Side-chain substitutions in a minibinder against a MarR family regulator

The target is a MarR family winged helix-turn-helix transcriptional regulator from Alphaproteobacteria.

Target sequence: MMYLMPMTQNENDTASLIFEILRLQGKLTTAGEQLVGPLGLTPARWQILGSIANVPMTMADIARFLGNARQSVRRIVSELEAEGLVELRENPRHKRAPLIALTPQGTKIYALANQQRLPWNARLAAELDDGEAAQALRTLQKLSALLK

Starting binder sequence: SEALNRLLRVTMKVVAADPDQTERFNARFARRVLDNLLRQGRITPEEYDRYFAEAQELYRDLQRQFRRRR

The predicted pose of the binder on its target:
């Protein structure tokens, strides 16, 4: 026999959190466009550059890392390659899945983006209490792990 | 603003510094950036024209330098 139960406070708070995450995403997209638009970047282009900044990755790995559709990643990588910001390299482990890497120009553009991001990040951090961001991060990562 | 001017100049220099970069590609990149800034109200039409002209002159100057070095 199944019972219909009202939502607990924790369930209500979780639903509210999820809604707020969606709203925050829109605000972060707008902020990112303002920060890096003069660099010829969008938030999506910026995220792709960041995902490969330390280690080259396949398109499938980039899409998985960012939680993005593979077709969208492929289109953006093609545009970045045409602009000289990324390049395709042979993948010794899988000949049909090239590695995407930053070019020297891409590395410089990404460094400029970090130069814009760091003061912006510091302003936000100054408004948060110690530990608040770390706790929120743990909660967000826990939710992310429950979703595929 | 002065910060925006500086960032645009550095950005165009980074992109134009590829010695194999074509003039047409550089112009297309500059227009894409400036179109977005104009749409966002961050620059005026007069600033758009000025920044575009500066970007193209920078490209030509850098390409002349690459050719003179050889």

Every structure and binding outcome described here is computed, not measured.

The first candidate changes the binder's Gln21 to Asn, Arg32 to Glu and Arg42 to Gln, and predicted binding is weaker. Neither it nor the starting design has a reliable pose, so contacts cannot explain the difference. The starting design is kept.

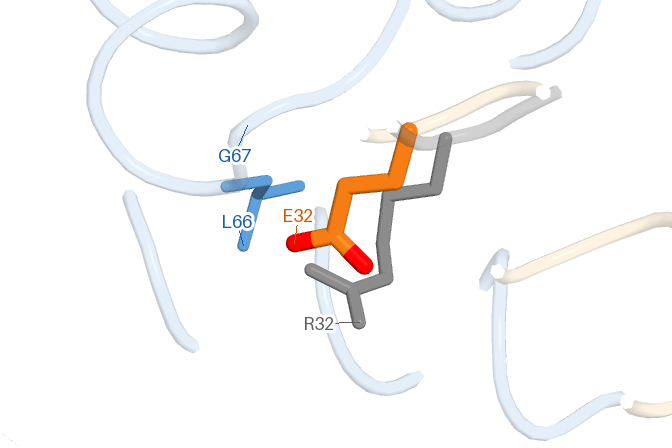
Arg32 to Glu near target Leu66 and Gly67, with the old binder overlaid on the new pose (old side chain gray, new orange, target residues blue). Here and below, any dashes link polar atoms that lie close in one sampled model; only those that persist from model to model count as bonds in the text.

With Val10 to Leu, Asp18 to Gly and Gln21 to Arg, predicted affinity rises sharply. A defined pose emerges, with Leu10 in the binder's first helix resting against target Leu112, a hydrophobic pairing that leucine's extra reach may favor. In the following loop, Gly18 only grazes target Gln105 and Arg21 has no consistent partner. No single substitution can be credited, and all three pass into the best design so far.

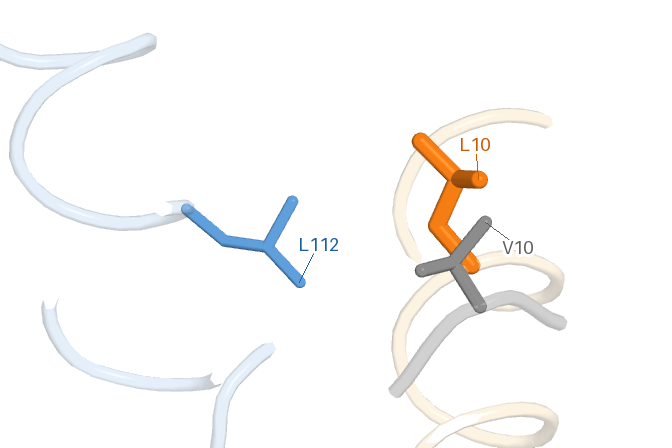
Val10 to Leu beside target Leu112.

Combining Leu8 to Phe, Arg28 to Leu and Phe29 to Arg makes predicted binding much weaker. Leu8 only brushes target Pro38, but in the second helix Arg28 lies against target Ala82 and Glu83, and Phe29 against target Leu85 and Ile109. The candidate has no dependable pose, plausibly because it puts a charge on a hydrophobic patch and removes one beside a glutamate. It is discarded.

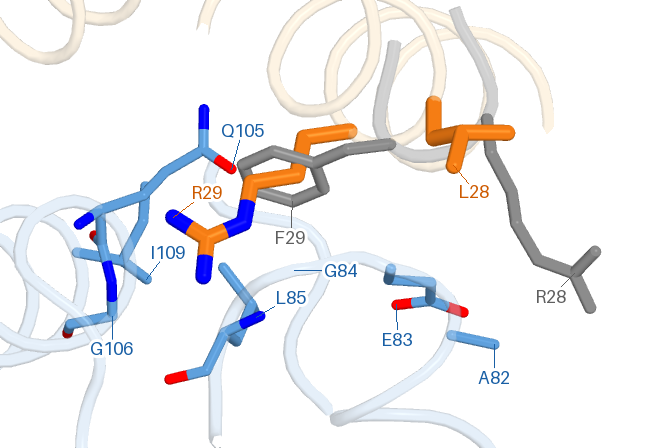
Phe29 to Arg and Arg28 to Leu, overlaid on the earlier pose near target Ala82, Glu83, Leu85 and Ile109.

For Val14 to Leu alone, computed binding goes down steeply. The first-helix valine sits against target Gln105, Lys108 and Ile109 and takes part in a backbone hydrogen bond with Gln105. With leucine the pose becomes uncertain, suggesting that a longer side chain fits this space poorly. Valine stays.

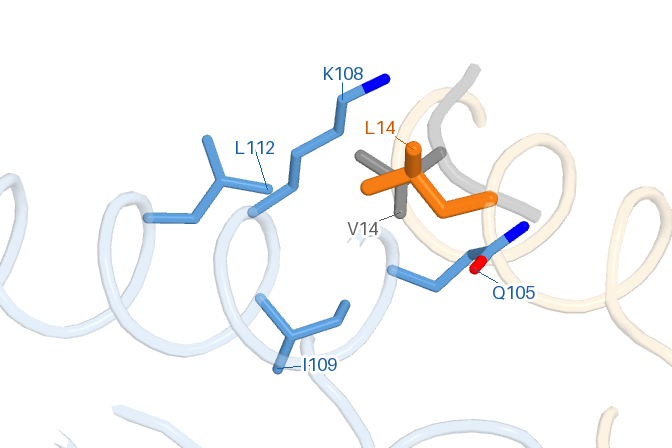
Val14 to Leu near target Gln105, Lys108, Ile109 and Leu112.

A candidate with Leu7 to Gln, Arg21 to Asp and Asn26 to Tyr comes out far behind in the prediction and is dropped. Leu7 nestles against target Pro38, Leu39 and Gln116, Asn26 hydrogen-bonds to target Gln105 and the backbone of Glu83, and Arg21 is unpartnered. A polar group at position 7 or a bulky ring at 26 could each explain why no clear pose remains.

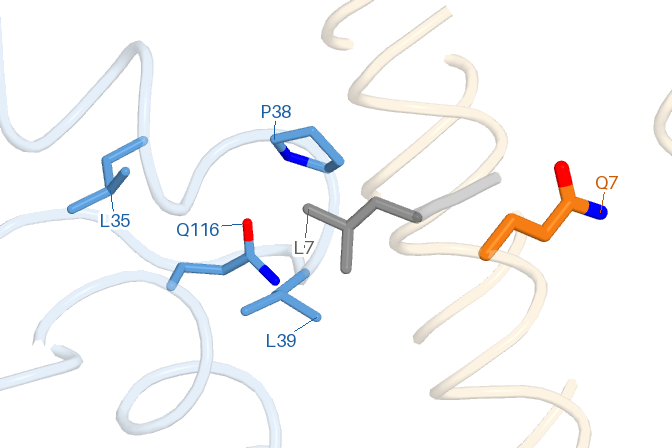
Leu7 to Gln, overlaid on the earlier pose near target Pro38, Leu39 and Gln116.

When Val14 to Leu is paired with Phe25 to Gln, predicted affinity falls heavily, and the pair is rejected. Phe25, in the second helix, has no lasting target contact. Since Leu14 alone already unsettles the pose, the same result here says little about Gln25.

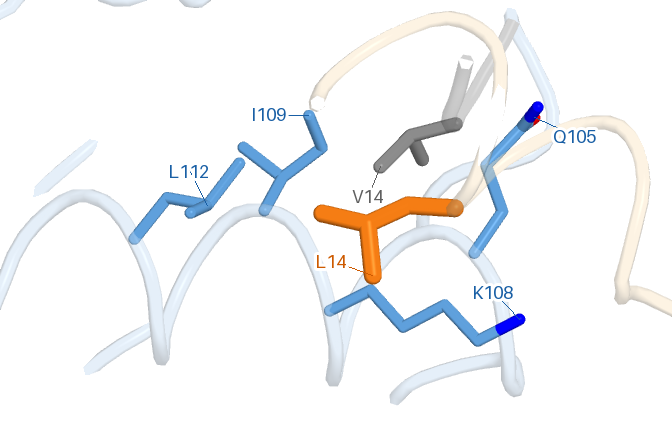
Val14 to Leu, overlaid on the earlier pose near target Gln105, Lys108 and Ile109.

Asn26 to Ala, Arg42 to Lys and Asp49 to Glu together give much weaker predicted binding and are not kept. No reliable pose is found. Alanine cannot make Asn26's side-chain hydrogen bonds, and lysine, although still positive, may not reproduce the bond from the loop residue Arg42 to the backbone of target Gln34. Asp49, in the third helix, has no regular partner.

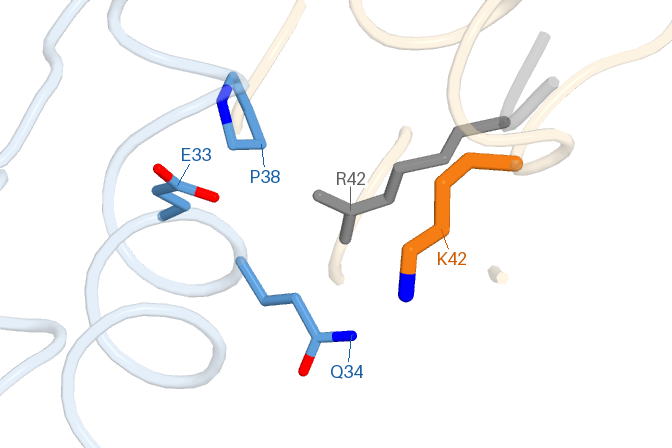
Arg42 to Lys near target Glu33, Gln34 and Pro38.

Computed binding goes down markedly with Arg32 to Asn and Val33 to Gly. Arg32 forms salt bridges with target Glu79 and Glu83, despite the like charge of nearby target Arg45, while Val33 covers target Pro38. The candidate gives up both the charge and the nonpolar contact, and glycine may also loosen the second helix. Its pose is uncertain, and it is set aside.

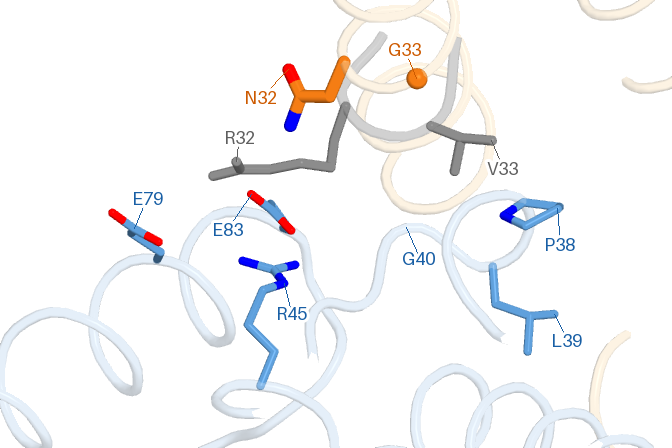
Arg32 to Asn and Val33 to Gly, overlaid on the earlier pose near target Pro38, Arg45, Glu79 and Glu83.

Changing only Arg6 to Met, in the first helix, makes predicted affinity fall a long way. Neither side chain touches the target consistently, so the contacts leave this loss unexplained. Arginine is retained.

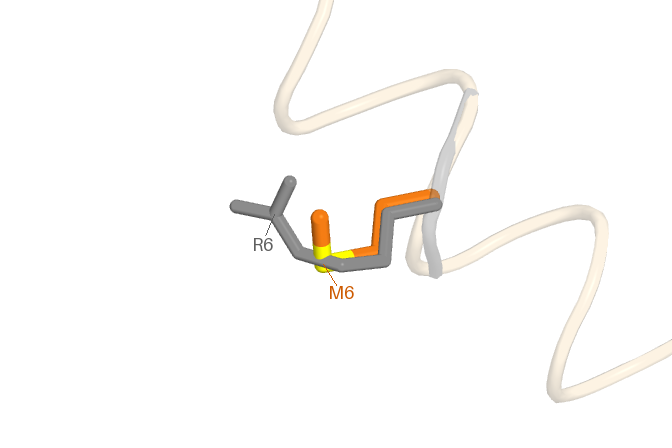
Arg6 to Met, with no target residue close enough to draw.

Val14 to Ala comes out far behind in the prediction. No clear pose survives, and alanine probably leaves a gap where valine meets target Gln105, Lys108 and Ile109. As leucine also fares badly, the site appears to need valine's particular size and shape, and valine remains.

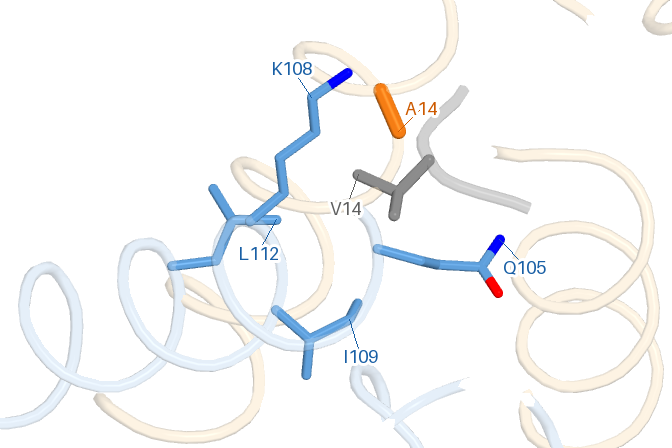
Val14 to Ala, overlaid on the earlier pose near target Gln105, Lys108 and Ile109.

Predicted binding is far weaker with Leu7 to Ile, Phe29 to Tyr and Leu37 to Arg, which are all discarded. Leu7 and Leu37 both lean on target Pro38, and Phe29 on target Leu85 and Ile109. Altered branching, an added hydroxyl or a new charge could each disturb this hydrophobic packing, but without a dependable pose or separate variants the cause stays open.

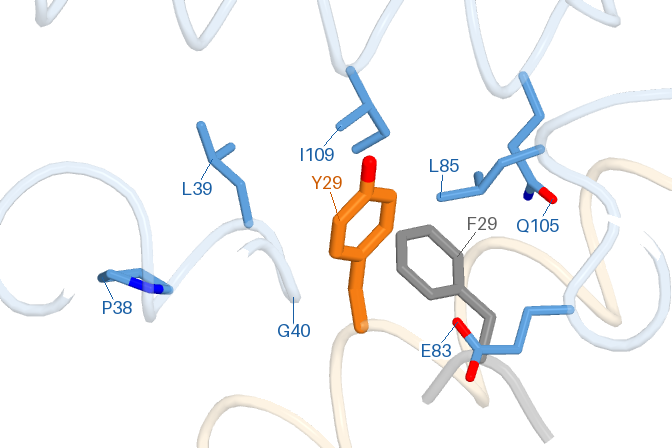
Phe29 to Tyr, overlaid on the earlier pose near target Leu39, Leu85 and Ile109.

With Arg28 to Glu alone, computed binding goes down sharply and the pose becomes unreliable. Arg28 rests on target Ala82 and Glu83, so an acid here would probably be repelled by Glu83. The earlier candidate containing Leu28 is also consistent with a preference for arginine, which is kept.

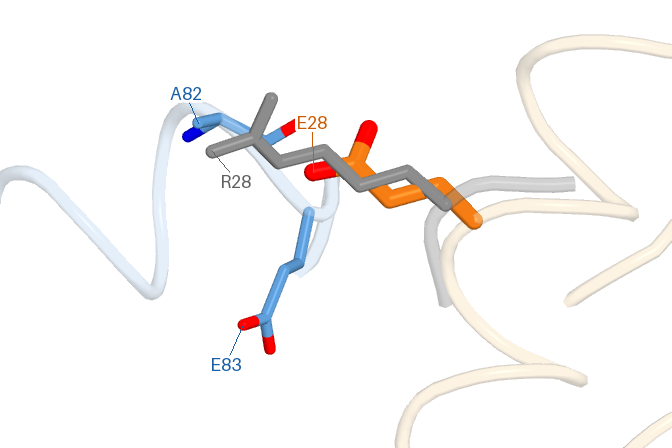
Arg28 to Glu, overlaid on the earlier pose near target Ala82 and Glu83.

Lys13 to Glu together with Phe25 to Gln makes predicted binding stronger. Position 13 stays free of regular contacts, but Gln25, unlike the phenylalanine, settles against target Glu83, whose polar surroundings may suit an amide. Elsewhere, Arg21 gains a hydrogen bond to the backbone of target Glu83, Val15 reaches target Ile109, and Phe29 reaches target Leu39. Thr11 loses its bond to the backbone of target Pro38, and Val14 its bond and packing with target Gln105. The gain cannot be assigned to either substitution, and both enter the best design so far.

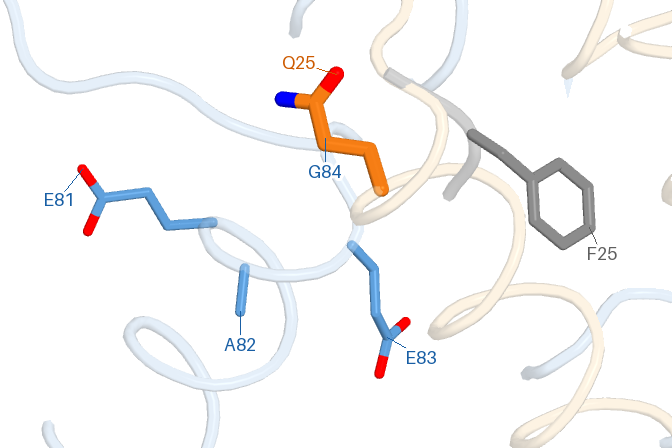
Phe25 to Gln near target Glu83 and Gly84, with the old binder overlaid on the new pose.

Predicted affinity rises with Phe66 to His, near the end of the third helix. Neither residue engages the target steadily, so the interface offers no explanation. This candidate becomes the best design so far.

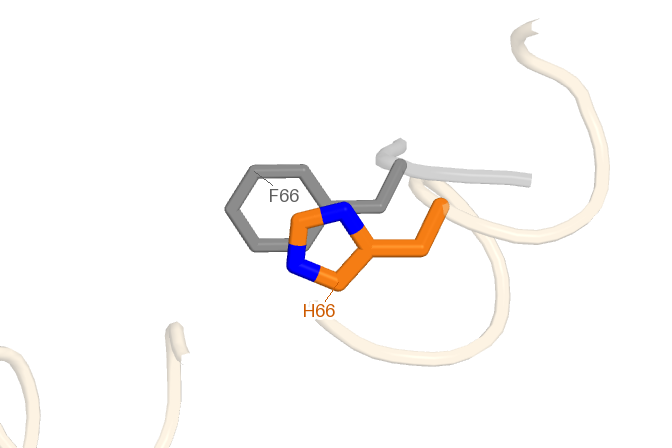
Phe66 to His, with no target residue close enough to draw.

A candidate carrying Arg9 to Lys, Val14 to Leu and Arg24 to Glu comes out far behind in the prediction and is dropped. Positions 9 and 24 have no consistent partners before or after. Where Val14 sits against target Lys108, Leu14 only skims target Gln105, Lys108 and Leu112, although Leu8 now meets target Pro38. Given its earlier result, Leu14 is the likeliest cause.

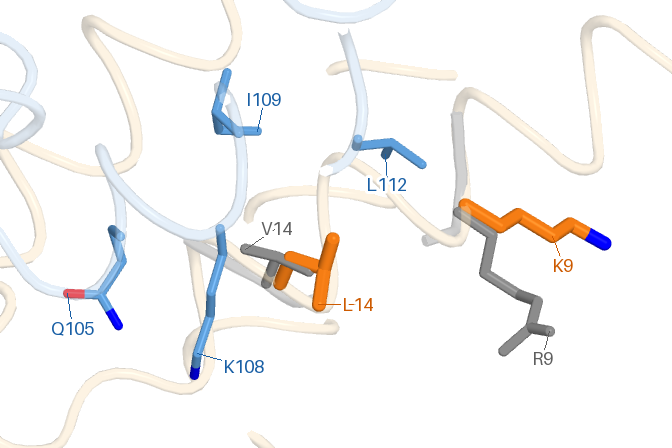
Val14 to Leu and Arg9 to Lys, with target Gln105, Lys108, Ile109 and Leu112.

Arg24 to Glu alone leaves computed binding about the same, and is not carried forward. Neither side chain at this second-helix position holds a target contact. The preceding loss therefore probably comes from Leu14 or Lys9.

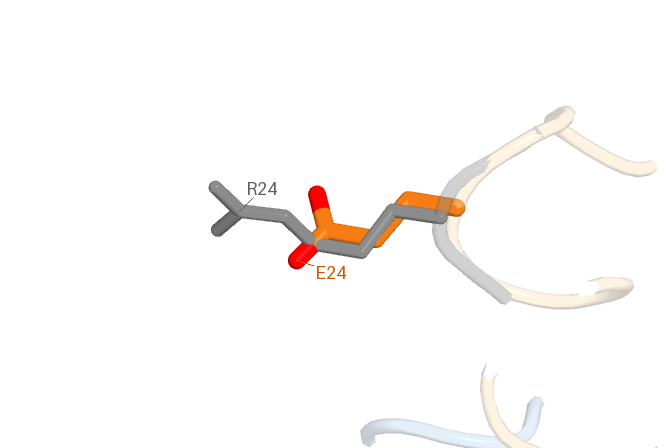
Arg24 to Glu, with no target residue close enough to draw.

The best design overall carries Val10 to Leu, Lys13 to Glu, Asp18 to Gly, Gln21 to Arg, Phe25 to Gln and Phe66 to His. Its predicted binding is far stronger than that of the starting design, and its modelled interface is confident.

Final binder sequence: SEALNRLLRLTMEVVAAGPDRTERQNARFARRVLDNLLRQGRITPEEYDRYFAEAQELYRDLQRQHRRRR

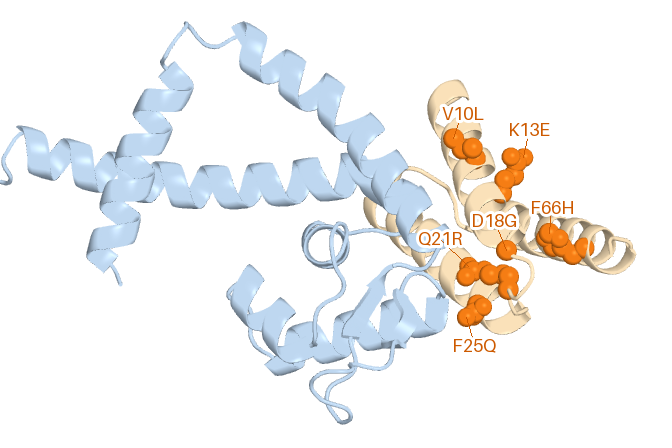
The final complex, with the target pale blue, the binder pale orange and the side chains that differ from the start as orange spheres.

Against this target, the predictions favor a hydrophobic center supplied by the binder's first two helices. Leu4, Leu7, Val33 and Leu37 gather around target Pro38, Thr11 meets target Leu39, and Leu10 covers target Leu112. Phe29 spans target Leu39, Leu85 and Ile109, with Val15 also on Ile109. Position 14, against target Lys108, does best with valine.

At the acidic edge, the predictions favor positive and polar side chains: Arg32 pairing with target Glu79 and Glu83, Arg28 on target Ala82, and Arg21 and Gln25 at target Glu83. Along another edge, the binder's Asn36, Gln40 and Arg42 hydrogen-bond to the target backbone at Gly37 and Leu41, at Glu33, and at Gln34, respectively.

The clearest choices to avoid are leucine or alanine at binder position 14, glutamate at 28 and, for reasons the contacts do not reveal, methionine at 6. The predictions also disfavor polar or charged groups in the hydrophobic center and the loss of Arg32 or Arg42, although that evidence comes only from combined substitutions.